Q: The target is a DUF732 domain-containing protein from Rhodococcus.

Target sequence: MVRTTTTKASSIDSSGAPLFIAALNRLDFPNEYGNDYLYLQAIYVCASLDEGKTFVATGAGLLESNPEWTPEQAGQLAGIAIGAFCDQHEGKIPGR

Starting minibinder: MSKETKKKLLRIFMIGIEFWTLFKLVEEAGFSNSAEEIEKFLADPETRKKYEKEMEERKKEIIKILDE

Predicted starting complex, target first:
């Protein structure tokens, strides 16, 4: 089931969105609801970190919204979203 | 794929494997813990050994994926 949020914009620079999808496709990441749903998850990840939430809290939120995903899959999407869209957050990895 | 695109994907994956390895280890511990407890868990020598092993396996997987 797709949860629709009213957002017209994604924080996409000139090549982030294709790279995000390409990375997930290389991992055979589940895509039951289409690329736009995955983009919404990436927007959530970056917004959650912008608000000051931890990486762990952000990943737990992904699992709550996507109970069919494994912890690995939540971490995959979150990490790839950071690398593709909001790499200012790469320093938020606990333990250095 | 182009050489430039491959370099960008590699960077994205190197960032990604750190996050997904950490999240997997934290979730396996079954935690609902403070940031301080997470840092203690990650400082444990056995946790660090497992993290480094999984990071190496993921790096091999990423190289293989990008060589297709």
């Amino acid at each position: 089931m797709v949860r629709t949020t009213t957002t017209k914009a994604s924080s996409i620079d000139s090549s982030g969105a294709p790279l995000f999808i390409a990375a997930l496709n290389r991992l055979d990441f589940p895509n039951e609801y289409g690329n736009d749903y995955l983009y919404l998850q990436a927007i959530y990840v970056c917004a959650s970190l912008d608000e000051g939430k931890t990486f762990v809290a952000t990943g737990a939120g992904l699992l709550e919204s996507n109970p069919e995903w494994t912890p690995e899959q939540a971490g995959q999407l979150a990490g790839i979203a950071i690398g593709a869209f909001c790499d200012q957050h790469e320093g938020k990895i606990p333990g250095r | 794929m182009s050489k430039e695109t491959k370099k960008k994907l590699l960077r994205i994956f190197m960032i990604g494997i750190e996050f997904w390895t950490l999240f997997k280890l934290v979730e396996e511990a079954g935690f609902s813990n403070s940031a301080e407890e997470i840092e203690k868990f990650l400082a444990d020598p056995e946790t660090r050994k497992k993290y480094e092993k999984e990071m190496e396996e993921r790096k091999k997987e990423i190289i293989k994926i990008l060589d297709e």

A: Every structure and outcome here is a computational prediction, not a measurement.

Q: The first trial is E18->M/L22->Q in the binder. What is the predicted consequence for binding?

A: Enhanced binding, so this becomes the baseline. In the binder's first helix, E18 only grazes the target's I93, whereas M18 rests against it. Q22 keeps leucine's contact with I93 and adds target F55 and P94. Both may cover this nonpolar patch better, but their contributions can't be separated.

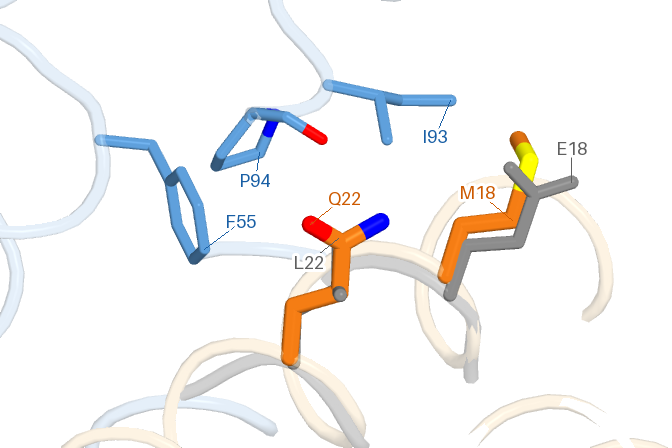
E18->M/L22->Q beside target F55, I93 and P94, with old side chains gray, new ones orange and target residues blue. In every panel, a dashed line is a polar contact in that particular model; the description keeps to bonds found in a majority of the models.

Q: Is F13->N/R48->Y predicted to be neutral?

A: No, it's strongly detrimental, and the binder can't be placed reliably. F13, in the first helix, lies against target A23, R26, L27 and I80, a largely greasy surface that small, polar asparagine probably suits poorly. R48, in the third helix, has no stable target contact, but its mutation may matter too.

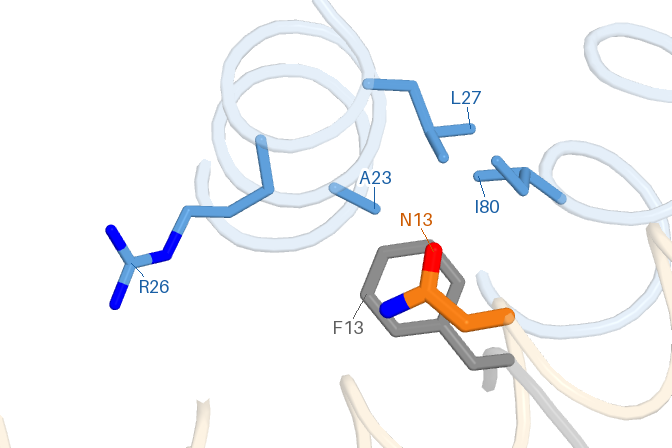
F13->N laid onto the baseline pose, near target A23, R26, L27 and I80.

Q: Which label fits the prediction for W20->Q/A43->L: beneficial, detrimental or neutral?

A: Beneficial, and both mutations are carried forward. W20 touches target L27, G75, Q76 and I80, while Q20 meets E72 and Q76, plausible partners for an amide. In the second helix, L43 brushes target G95, where alanine had no lasting contact. Binder I15 also gains target G79 and I82, and binder Q22 hydrogen-bonds to the backbone of target P94, though some contacts elsewhere disappear. Neither mutation can take sole credit.

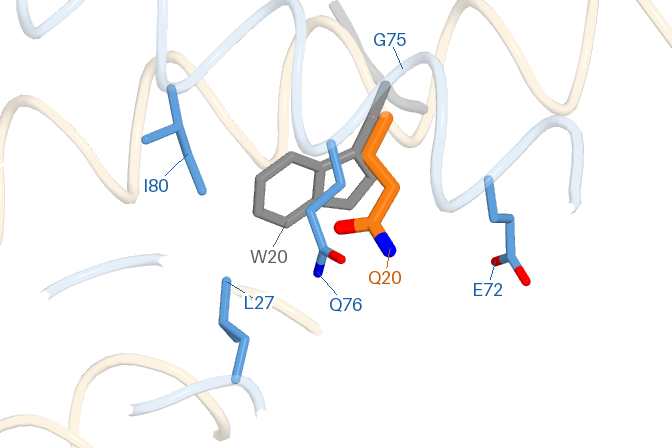
W20->Q with target L27, E72, G75, Q76 and I80.

Q: What net effect is expected from L9->Q?

A: Essentially none, so the baseline stays. L9, early in the first helix, leans on target L19 and A23, while glutamine only skims A22. Those leucine contacts appear dispensable.

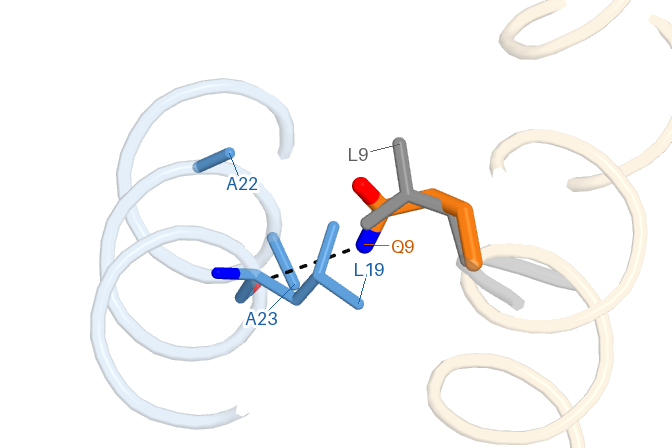
L9->Q near target L19, A22 and A23.

Q: Is F23->L/I65->W predicted to bind worse than the baseline?

A: Yes, far worse, with no dependable bound structure. Binder F23 sits among target F55, V56, G59, L63, P71, A74 and G75. In the third helix, I65 lies against target R26 and hydrogen-bonds to it through the backbone. Leucine may underfill the first site, or tryptophan may crowd the second.

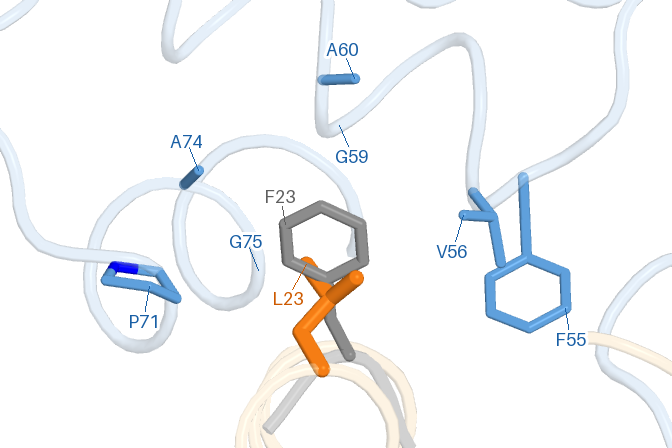
F23->L among target F55, V56, G59, A60, P71, A74 and G75.

Q: How is S32->M expected to affect binding?

A: It reduces it. Neither residue at this binder loop position holds on to the target, so any effect seems indirect. Binder Q20 gains a hydrogen bond to target E72, but binder I15, F23 and V26 lose target G83, L63 and V56, respectively.

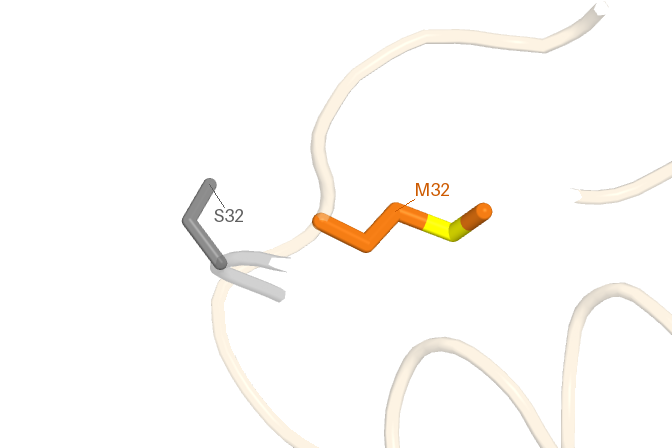
S32->M, with no target residue close enough to draw.

Q: Is K8->I/L9->I neutral in the predictions?

A: No, it's detrimental. I8 touches target L19 as lysine did, while I9 keeps L19 but loses A23. Glutamine at position 9 gave up that contact harmlessly, so the contacts don't explain this. Adjacent beta-branched residues may suit the helix poorly.

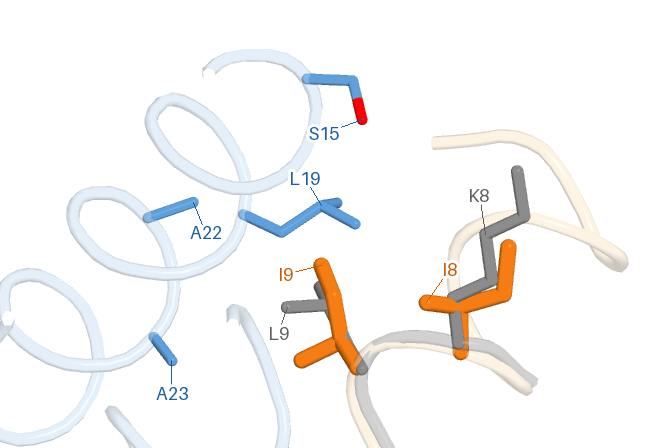
K8->I/L9->I near target S15, L19, A22 and A23.

Q: Is F23->Q/E27->T predicted to be beneficial, detrimental or neutral?

A: Detrimental. Q23 retains only target P71 and G75 from the ring's broad footprint, while T27 touches P71 as glutamate did. Poorer filling of the nonpolar pocket is the likelier cause, and would fit F23->L too, though neither mutation is isolated.

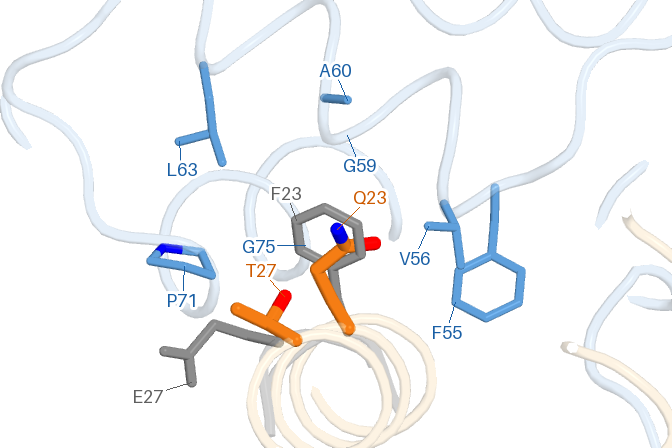
F23->Q/E27->T with target F55, V56, G59, A60, L63, P71 and G75.

Q: What is the modelled net effect of G16->S?

A: A loss in binding. Binder G16 lies lightly against target G75, Q76, G79 and I80. Serine presses on G79 and I80 and hydrogen-bonds to the Q76 backbone, but binder I15 loses target G83. The helices may approach too closely here for even a small side chain.

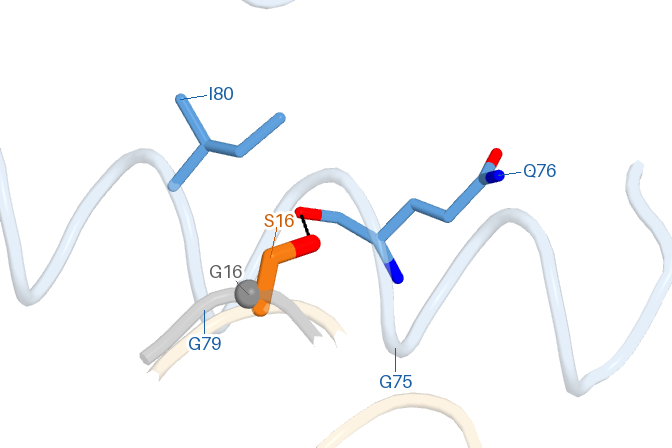
G16->S facing target G75, Q76, G79 and I80.

Q: Is I12->P expected to bind worse than the baseline?

A: Yes, much worse. Binder I12 nestles among target L19, I80, G83 and A84, and proline keeps only G83. It also lacks the backbone NH that a helix needs, so it probably disturbs both shape and packing. A new salt bridge from binder E68 to target R26 doesn't compensate.

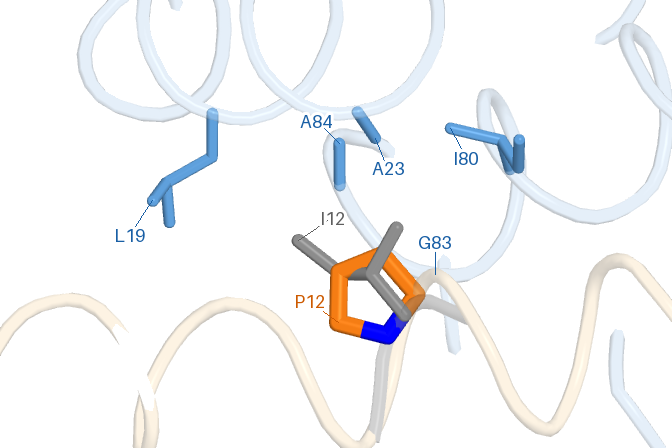
I12->P with target L19, A23, I80, G83 and A84.

Q: What is the predicted binding consequence of R58->V/L66->M?

A: Greatly reduced binding. Both lie in the binder's third helix. Valine loses R58's salt bridge to target E72, while M66 just grazes target R26, as leucine did. Binder I65 also loses its backbone hydrogen bond to R26. The missing polar links may loosen this helix's hold.

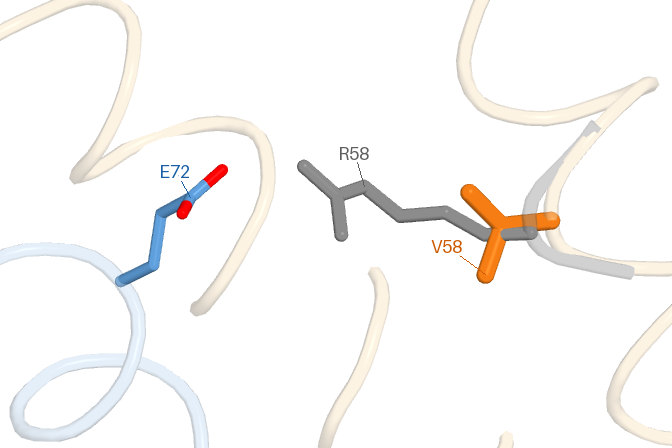
R58->V near target E72.

Q: Does R58->S/I65->T come out neutral?

A: No, it's predicted to be highly detrimental, and the binder's placement becomes uncertain. Serine can't replace R58's charge pairing with target E72, and threonine offers target R26 less nonpolar surface than isoleucine. Either could be responsible.

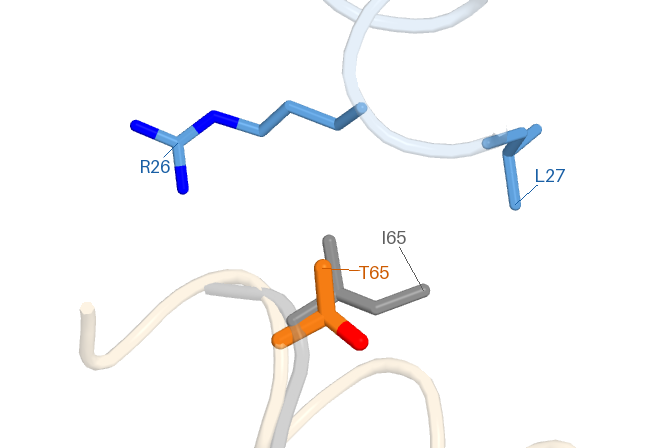
I65->T superimposed on the baseline pose, near target R26 and L27.

Q: Which label does the prediction give L9->V/I12->G?

A: Detrimental, severely so, with no trustworthy pose. Glycine removes the side chain that meets target L19, I80, G83 and A84, and makes the helix more flexible. Since position 9 tolerates glutamine, I12->G is the stronger suspect, though valine may contribute.

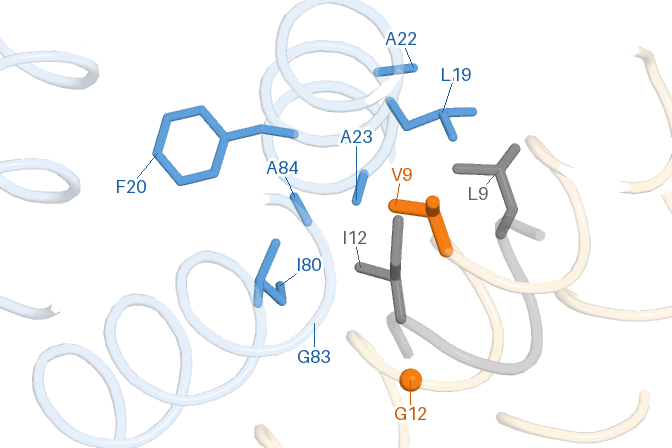
L9->V/I12->G overlaid on the baseline pose, near target L19, F20, A22, A23, I80, G83 and A84.

Q: What net effect is computed for F19->I/R48->Q?

A: A loss in binding. In mid-helix, binder F19 contacts target F55, G79, I82 and I93, and isoleucine trades I82 for G75. Q48 loses arginine's faint touch on target G95. Binder I15, F23 and V26 also shed contacts, suggesting a shifted helix, but either mutation could cause that.

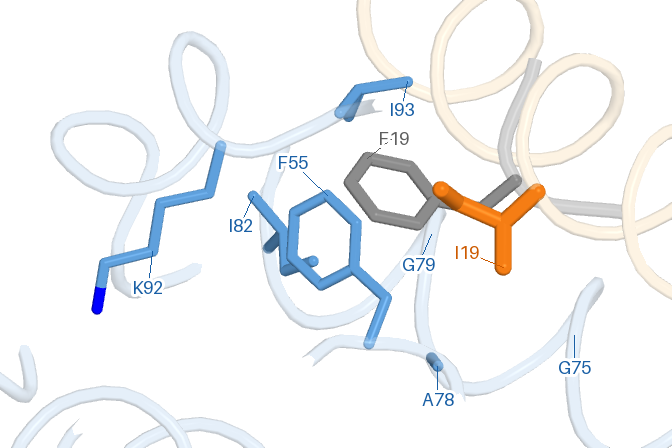
F19->I with target F55, G75, A78, G79, I82, K92 and I93.

Q: Is F19->E/I65->L predicted to bind worse than the baseline?

A: Yes, far worse, and no convincing complex emerges. Glutamate would bring a charge against target F55 and I93, while leucine reshapes the contact with target R26. Burying that charge is a plausible cost, but the two mutations can't be disentangled.

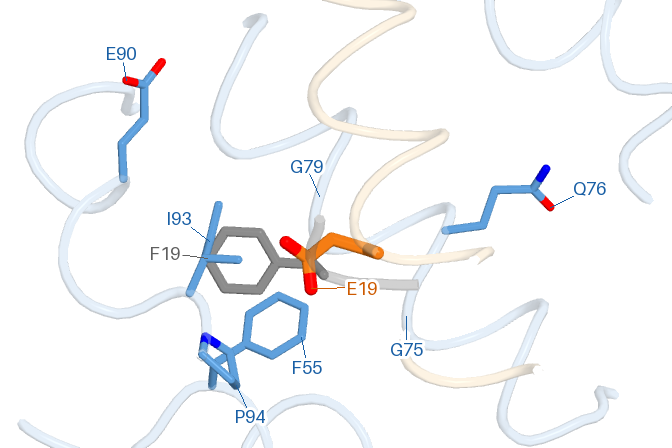
F19->E near target F55, G75, Q76, G79, E90, I93 and P94.

Q: What does the prediction say about binding with F19->A?

A: It's enhanced, making this the new baseline. Alanine keeps target F55 and I93 but gives up G79 and I82, and binder M18 loses I93. The contacts alone don't explain the gain. A small, uncharged, helix-favoring residue may seat more comfortably here than phenylalanine, isoleucine or glutamate.

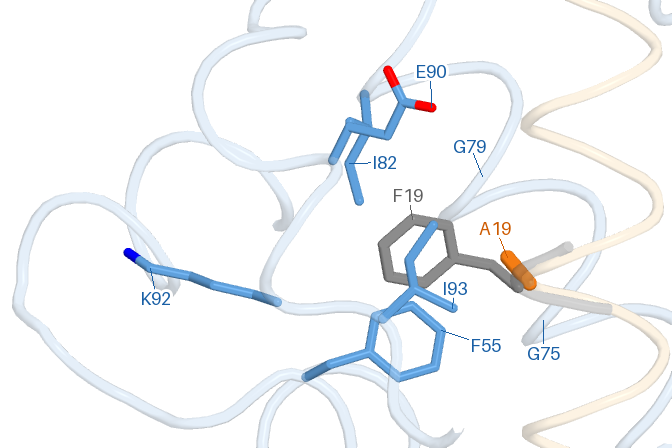
F19->A with target F55, G75, G79, I82, E90, K92 and I93.

Q: Is R48->Q on its own predicted to be neutral?

A: No, it's strongly detrimental. The binder loses only a glancing contact with target G95, too little to explain the drop. Arginine may support the binder's fold or charge balance. This also means F19->I can't be assigned the earlier paired loss.

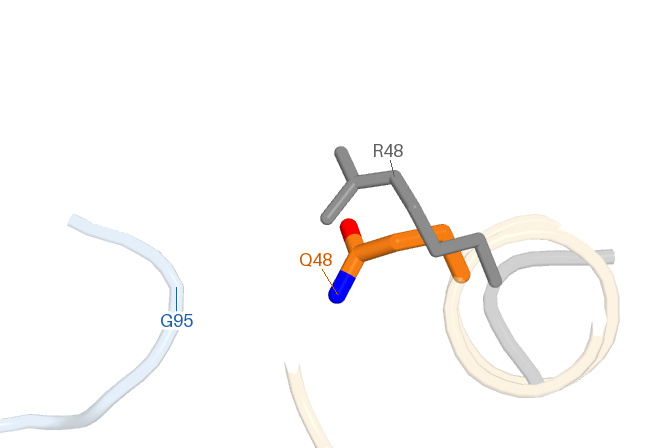
R48->Q near target G95.

Q: Which design is best overall?

A: The one carrying E18->M/F19->A/W20->Q/L22->Q/A43->L. It is predicted to bind far better than the start, with a confidently modelled interface.

Final sequence: MSKETKKKLLRIFMIGIMAQTQFKLVEEAGFSNSAEEIEKFLLDPETRKKYEKEMEERKKEIIKILDE

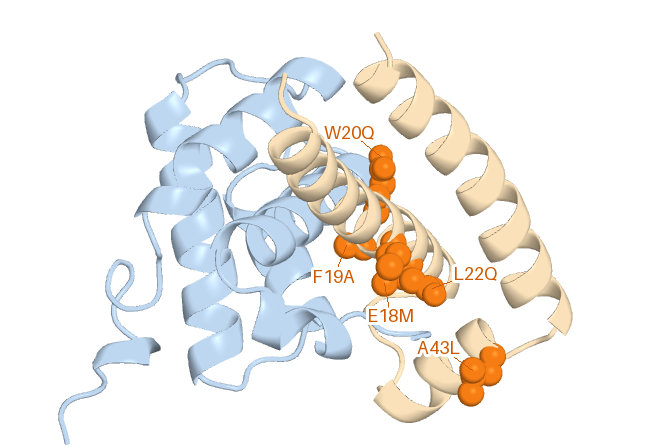
The final complex, with the target pale blue, the binder pale orange and side chains that differ from the start as orange spheres.

Q: What does this target want from a binder?

A: The predictions favor an intact first helix with large nonpolar side chains at selected positions: I12 against target L19, I80, G83 and A84, F13 against A23, R26 and L27, and F23 in the pocket running from F55 to G75. Between them they favor small residues, glycine at 16 and alanine at 19, while position 9 tolerates glutamine.

Polar binder residues line this core. R11 pairs with target D87 and E90, K24 pairs with E72, Q20 meets E72 and Q76, and Q22 hydrogen-bonds to the P94 backbone. In the third helix, the predictions favor keeping R48 and, on evidence from paired mutations only, R58 and I65, the latter against target R26.

They disfavor proline at 12, serine at 16 and methionine at 32 and, less certainly, glycine at 12, a negative charge at 19 and smaller side chains at 13 or 23.